The target is a BZIP transcription factor from *Prochlorococcus marinus*, from a family known for gripping DNA as paired helices. The site studied here lies mainly along one long target helix. Its greasy residues (I137, L140, I144, Y147, I151, L154, L161, L164, L165) form a narrow strip, bordered by charged ones such as E133, K141, K148, E157, R168 and D172. A binder must therefore cover the strip with hydrophobic side chains while placing polar and charged groups to suit the borders.

The starting binder, a 65-residue minibinder, did this mostly with its first helix: F4, A11, L14, I18, F21, L28 and I32 faced the strip, while E3, E10 and R35 formed salt bridges with the target's K141, K148 and D172. Structures and effects on binding alike were computed from models and have not been tested by experiment.

Target sequence: MKESVVEINEELSCVGQSLRAVAANLSDIKSNIKPGNWRAFLKSGAINCSERFAIDLVSAYTNWLGGSDIDDNMLASLTPRSLALMGSKGVTDKERQKVFEAVENGERMTEATVRTLVKGKKKKANKVSQKSESEKIKSLKEKIETYKKVINNLQDENKKLSKLLSNREKIDSLV

Starting binder, the first parent sequence: SKEFEEEIKEAKELKEEIKKFLKKNIKLLEKIIKRIKKSGNPNEVAMAILESLLDKKKRRLRALD

Predicted starting complex, target first:
């Protein structure tokens, strides 16, 4: 159990840590805590995160995220509270997909926006989004910068994988 | 406008580049997995992690279509 706490604190202190990994480790820790002591454990300061952060991630992991194949980079656009809302009673994969599509479209995903999407109702209150051309161009430029970052990451990964294959082929040839 | 159309065009081109690099990433990962399986005694936990990663990358590629 202490190993899981250390792992979580390291993940929370590292830039770019996956929320999925943190949620999984927090859920594991909670399963090893005597029932009723979870919040006291969180308040103890043993984990370097807020109580609400931990509660929301465990809720999300338990209700949907633990079985989900959503990309980790899309999770970075959502808060732990929003992730917990996506696992509320009555929320299905269909409602969660609406949130994922909004993230892909570059919409600002506040807790309120997520709540609206997962309740499944988009009446005429969904008025025409009247972004000016200037706002549309800005949104596209932000999407472009995101794509450039993804390309750089994939290039780096491809270089590492190619090197690993080359080293393995060399070792194999010596036998 | 011209600027808007240029930005849309650039976004499309970058999305296609992402697909290109992701396809290569998947092929390289498939080769690594195949070579580990040929070693005769692969670590089952490590193989499960690698297969999960490969599956996630394939799903991401499909989402870009």

### Mutant 1: A11F, F21S, N25K, R59N

This mutant ranked far worse, and the parent sequence was kept. In the parent, A11 touched the target's I144, F21 lay against I151, L154 and Q155, and N25 hydrogen-bonded to E157 and N158. R59 had no steady contact. The model found no dependable placement for the mutant, so its contacts cannot be read. Swapping greasy F21 for small, polar serine probably hurt, but the four mutations were not separated.

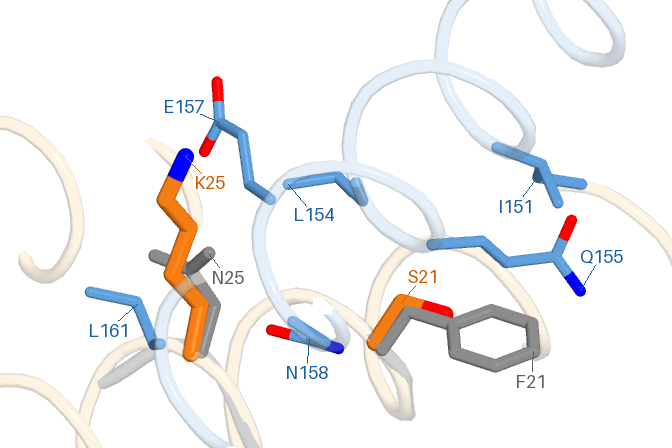
Binder mutations F21S and N25K, laid onto the earlier design's pose, near target residues I151, L154, Q155, E157, N158 and L161; old side chains are gray, new ones orange and target residues blue. Dashes in these pictures mark polar contacts in a single prediction; the description keeps to bonds found in a majority of the models.

### Mutant 2: A11I, A46E, K57N

Computed binding went up, and this mutant became the parent sequence. A11 had met only the target's I144; I11 also reached L140, K143 and Y147. E46 merely grazed L164, and N57 replaced K57's salt bridge to E157 with a hydrogen bond. The larger greasy side chain at position 11 probably helped cover the strip, though its share of the gain was not isolated.

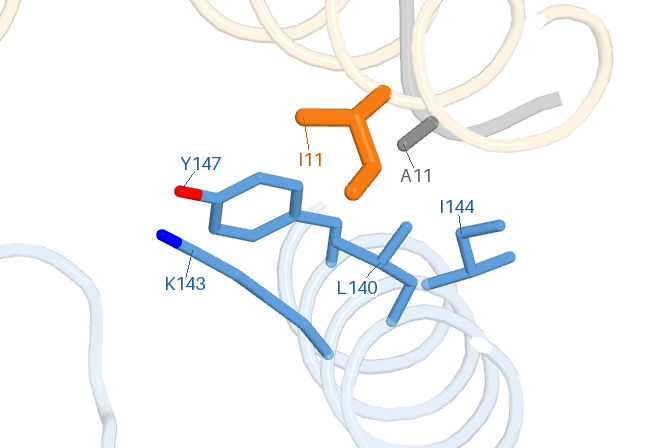
Binder mutation A11I beside target residues L140, K143, I144 and Y147.

### Mutant 3: I32R, N57A, R60L

The mutant ranked far worse and was not adopted. In the parent, I32 sat among the target's L161, L164 and L165, N57 hydrogen-bonded to E157, and R60 hydrogen-bonded to the backbone of E104. Again the model gave no trustworthy pose. A charged arginine is a poor match for three leucines, which may explain part of the loss; the other two mutations removed polar groups and could also have contributed.

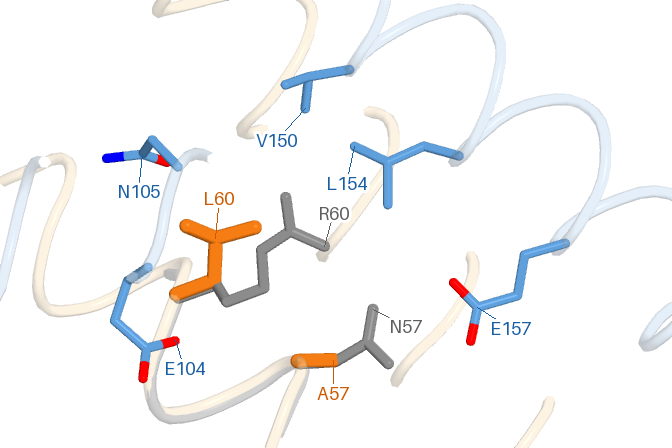
Binder mutations R60L and N57A, laid onto the earlier design's pose, near target residues E104, N105, V150, L154 and E157.

### Mutant 4: F4I, E10A, I36L

These mutations were predicted to be harmless together, and the parent sequence stayed in place. I4 kept the target's K136 and I137, gaining E133 but losing L140. A10 gave up E10's salt bridge with K148 and only brushed I144. L36 still lay against R168. The level ranking suggests that the lost salt bridge was not decisive, unless another mutation compensated for it.

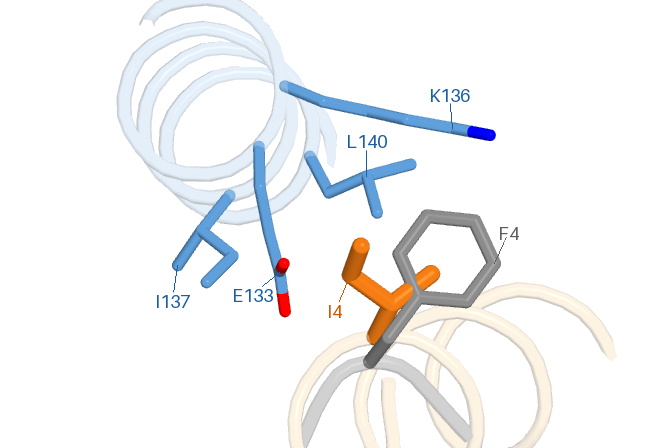
Binder mutation F4I beside target residues E133, K136, I137 and L140.

### Mutant 5: E7S, I18M, K31R, R60M

Predicted affinity was essentially unchanged, so the parent was retained. S7 touched only L140, whereas E7 had also met K141 and I144. M18 held the same target residues as I18: Y147, V150 and I151. R31 added a salt bridge to E169, while M60 lost the hydrogen bond to the backbone of E104. Gains and losses may have offset one another.

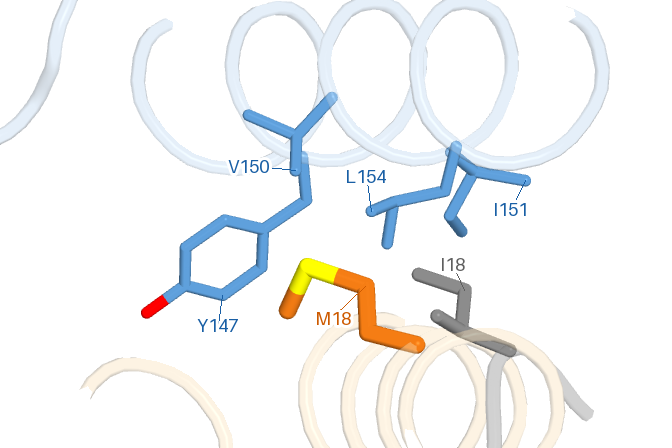
Binder mutation I18M beside target residues Y147, V150, I151 and L154.

### Mutant 6: E10L, I11V, N25L, L28N

This combination ranked worse and was set aside. L10 lost the salt bridge with the target's K148, and the smaller V11 no longer met L140. L25 lost its side-chain hydrogen bonds to E157 and N158, although its backbone now bonded to N158. N28 also bonded to N158 while still touching L161 and L165. Placing polar asparagine near those leucines may have cost binding, but the contacts do not single out a cause.

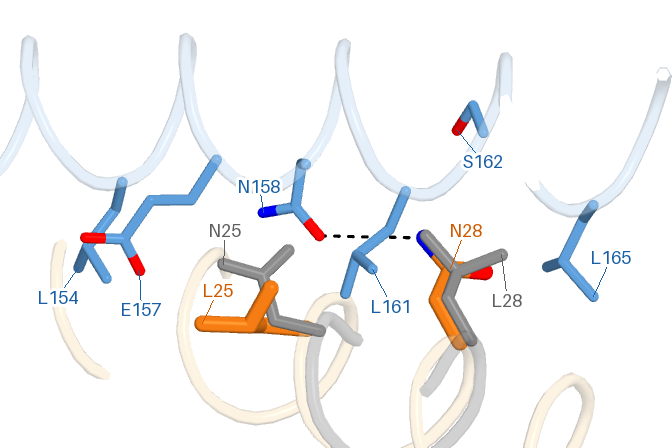
Binder mutations N25L and L28N near target residues L154, E157, N158, L161, S162 and L165.

### Mutant 7: L28A, I32V, K56I, N57H

Computed binding went down, and the parent sequence was unchanged. A28 kept the target's L161 but lost S162; V32 kept L164 and L165 but lost L161. H57 only skimmed L154 and E157, without N57's hydrogen bond, and I56 made just a marginal contact with D72. Two smaller greasy side chains probably covered the leucines less fully.

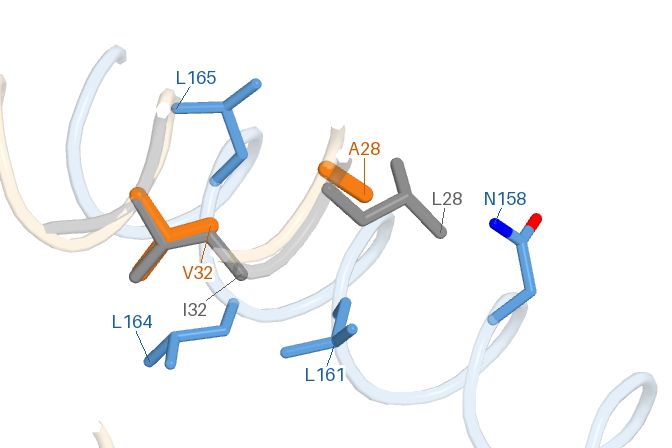
Binder mutations I32V and L28A, with the old binder laid onto the new pose, near target residues N158, L161, L164 and L165.

### Mutant 8: S1P, L14I, I18V, R59H

The set was predicted to be harmful and was not carried forward. P1 lost S1's hydrogen bond to the target's E133. I14 no longer met I144, V18 no longer met V150, and H59 gave up R59's salt bridge with E104. Both polar and greasy contacts thinned, so the loss cannot be assigned to one mutation.

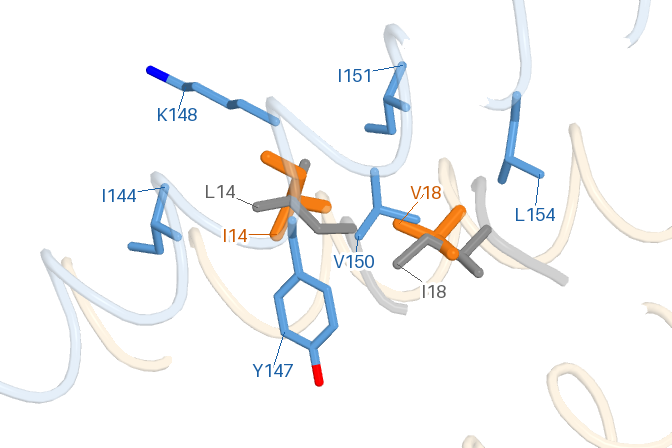
Binder mutations L14I and I18V beside target residues I144, Y147, K148, V150, I151 and L154.

### Mutant 9: S1E, F21Y, R60E

This mutant ranked worse than the parent, which was kept. E1 lost the hydrogen bond to the target's E133, and E60 lost R60's contacts with E104. Y21 hydrogen-bonded to Q155 but no longer touched I151. Two new acids facing target acids probably created repulsion, and tyrosine's new bond did not rescue the set.

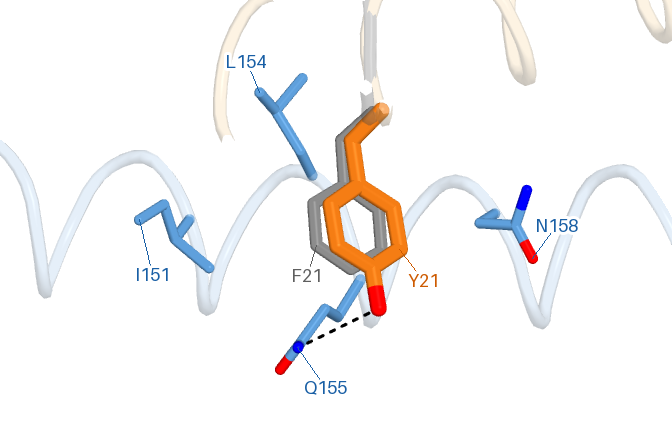
Binder mutation F21Y, with the old binder laid onto the new pose, near target residues I151, L154, Q155 and N158.

### Mutant 10: F4I, E7F, F21I, D65Q

Predicted affinity was higher, and this mutant became the new parent sequence. F7 kept E7's neighbors, L140, K141 and I144, and added I137. I4 kept F4's contacts and gained E133. I21 held L154 and Q155 but released I151, and Q65 grazed D69 through D72. E3 lost its salt bridge with K141, while R60 gained one within the binder, to E10. Replacing an acid with a large aromatic ring at position 7 plausibly strengthened the greasy contact, but the four mutations were tested only together.

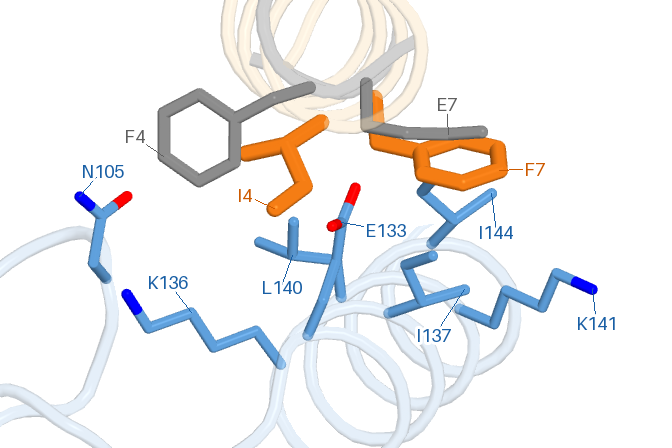
Binder mutations E7F and F4I, with the old binder laid onto the new pose, near target residues N105, E133, K136, I137, L140, K141 and I144.

### Mutant 11: I18V, K24E, L29Y, L50F

The ranking barely moved, so the parent sequence stayed. V18 kept all three of I18's target contacts. E24 hydrogen-bonded to N158, Y29 bonded to E157 while still touching L161, and F50 reached L164 more firmly. The binder also shifted, however, and N57 lost its hydrogen bond to E157, which may have balanced the gains.

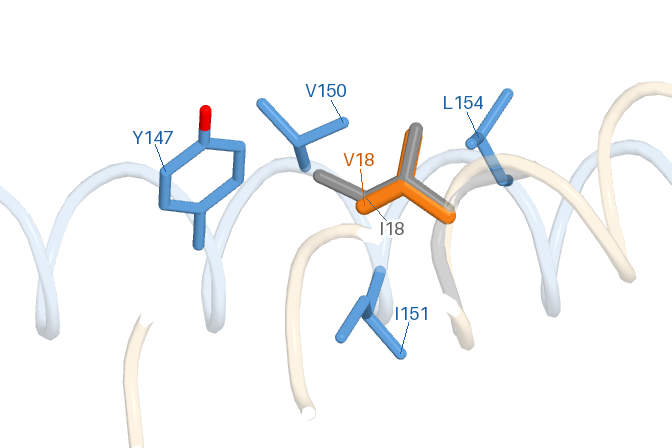
Binder mutation I18V, with the old binder laid onto the new pose, near target residues Y147, V150, I151 and L154.

### Mutant 12: S1R, L28M, R35K

This trio ranked worse and was dropped. R1 bonded to the target's E133 through its backbone rather than its side chain. M28 kept L161 and S162 and added N158, while K35 kept the salt bridge with D172 but exchanged E169 for L165. Most contacts survived, so they do not explain the result.

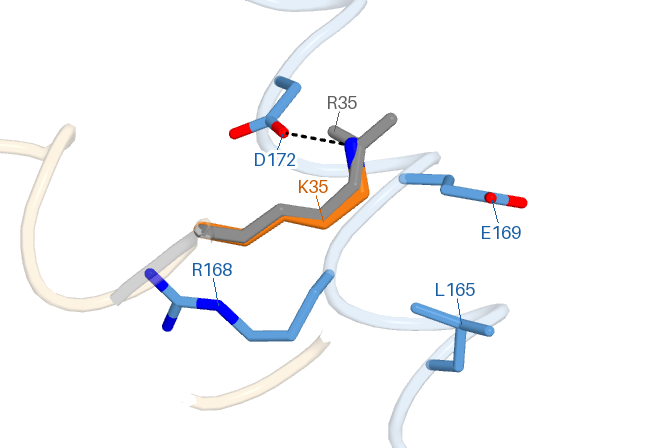
Binder mutation R35K near target residues L165, R168, E169 and D172.

### Mutant 13: L14Q, N57F, R60K

The mutations were predicted to be neutral overall, and the parent was retained. Q14 lost the target's K148 but still touched I144, Y147 and I151, and its side chain bonded to the backbone of I144. F57 exchanged a hydrogen bond to E157 for contact with L154 and E157. K60 lost the internal salt bridge to E10. Glutamine's new bond may have offset its polarity.

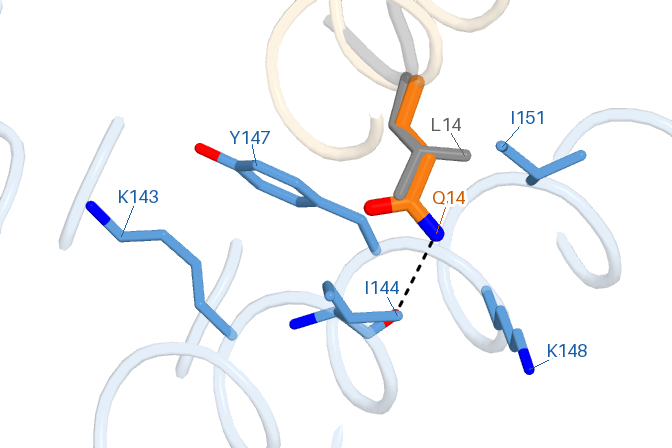
Binder mutation L14Q beside target residues K143, I144, Y147, K148 and I151.

### Mutant 14: L14M, I32P, L53K

Computed binding fell, leaving the parent sequence in place. M14 preserved every target contact of L14. P32, by contrast, kept only L165 of the three leucines I32 had covered, and K53 lost L53's contact with E157. Proline also tends to disrupt helices, so I32P is a likely contributor, though not an isolated one.

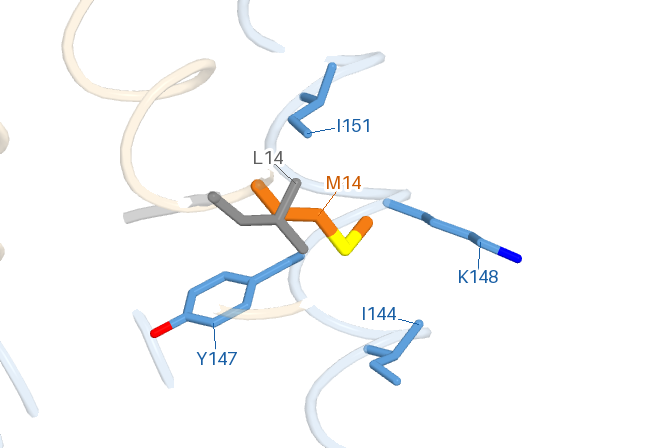
Binder mutation L14M beside target residues I144, Y147, K148 and I151.

### Mutant 15: R35M, E46M, R60M

This mutant ranked level with the parent and was not adopted. M35 lost the salt bridge with the target's D172 but touched R168 and E169. M46, like E46, had no steady contact, and M60 moved from the binder's E10 to the target's L154. A new salt bridge from K31 to E169 may have made up for the one lost.

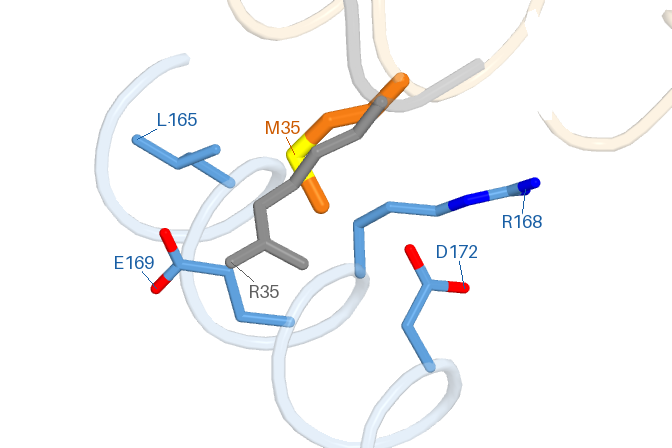
Binder mutation R35M near target residues L165, R168, E169 and D172.

### Mutant 16: S1N, E10A, K24S

Predicted affinity held steady, and the parent sequence was kept. N1 preserved the hydrogen bond to the target's E133, and S24 gained one to N158. A10 lost the salt bridge with K148 and retained only a light touch on I144. N57's bond to E157 disappeared too. The small polar gain may have balanced these losses.

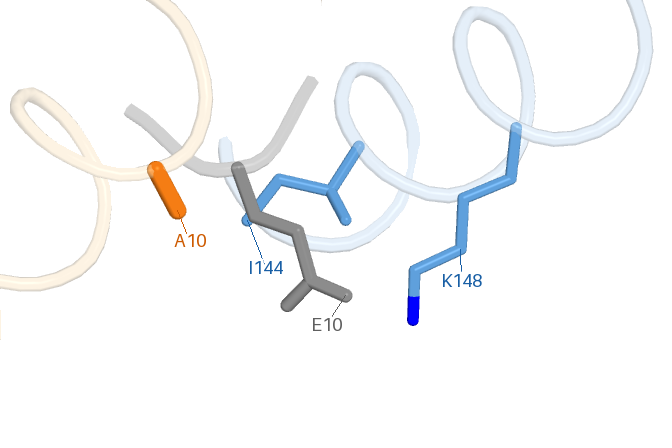
Binder mutation E10A beside target residues I144 and K148.

### Mutant 17: R35M, I36E, R60M

No real change in ranking followed, and the parent stayed. M35 touched the target's R168, E169 and D172 without a salt bridge, while E36 formed one with R168. M60 again met L154, and K31 paired with E169. Here charge pairing appears to have moved between positions rather than vanished.

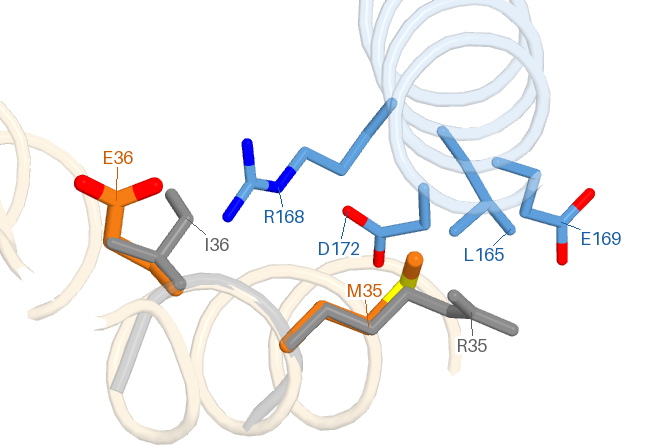
Binder mutations R35M and I36E, with the old binder laid onto the new pose, near target residues L165, R168, E169 and D172.

### Mutant 18: E17I, R35M, I36E

Once more the mutant was on a par with the parent sequence, which was retained. I17 touched the target's I151, just as E17 had. M35 and E36 made the same contacts as in the previous mutant, and K31 again paired with E169. Redistributed charge may have offset the loss of R35's salt bridge.

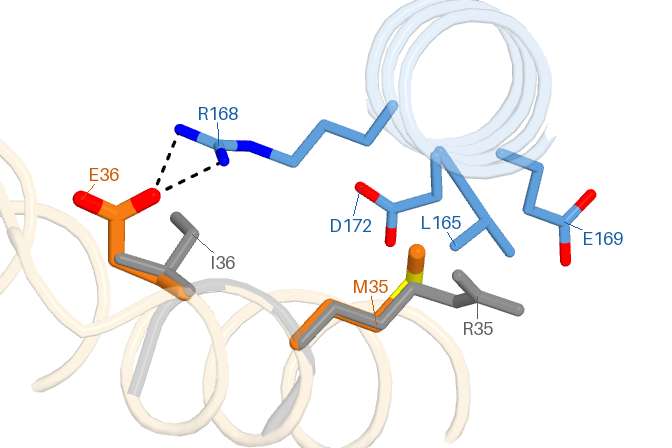
Binder mutations R35M and I36E, with the old binder laid onto the new pose, near target residues L165, R168, E169 and D172.

### Mutant 19: E3R, I18V, L28A, I32V

This set ranked worse and was rejected. R3 placed a positive charge near the target's K141. V18 lost Y147, A28 lost S162, and V32 lost L161. Reduced greasy cover and like-charge repulsion probably both contributed.

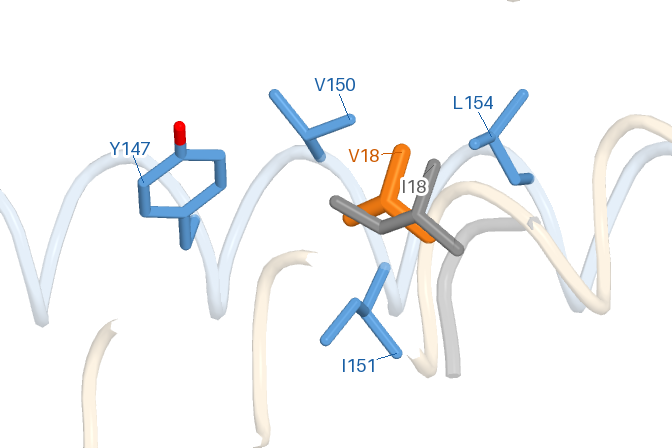
Binder mutation I18V beside target residues Y147, V150, I151 and L154.

### The final sequence

The best design overall was mutant 10, which also carried A11I, A46E and K57N from mutant 2. It ranked far better than the starting binder, with a confidently modeled interface.

Final binder: SKEIEEFIKEIKELKEEIKKILKKNIKLLEKIIKRIKKSGNPNEVEMAILESLLDKNKRRLRALQ

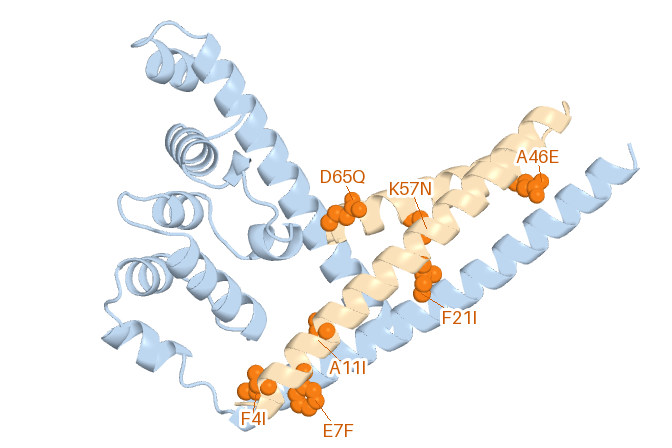
The whole final complex, with the target in pale blue, the binder in pale orange and the side chains that differ from the start shown as orange spheres.

### What this target wants from a binder

The predictions favor a first helix that lays a continuous greasy face along the target's strip. Every mutant combined several mutations, so these lessons remain provisional.

Positions 28 and 32 gave the most consistent signal. Every set that replaced L28 (with N, A or M) or I32 (with R, V or P) ranked worse, favoring the original leucine and isoleucine against L161, L164 and L165. At position 11, isoleucine belonged to an improved set, while phenylalanine and valine appeared in losing ones. Isoleucine at 4 and 21 and phenylalanine at 7 arrived together in the other improvement. Positions 14 and 18 should stay mainly hydrophobic, but they looked more tolerant: L14Q, I18M and one set with I18V were neutral.

At the borders, a small polar residue at position 1 suits E133; serine or asparagine held up, whereas proline, glutamate and arginine fell in losing sets. Asparagine at 25 is also favored over lysine or leucine. Individual salt bridges seemed replaceable: E10A and R35M occurred only in neutral sets, with other charge pairs sometimes forming nearby.

The predictions advise against charge or proline at position 32, smaller side chains at 28 and 32 together, new acids facing E133 or E104, and added positive charge near K141.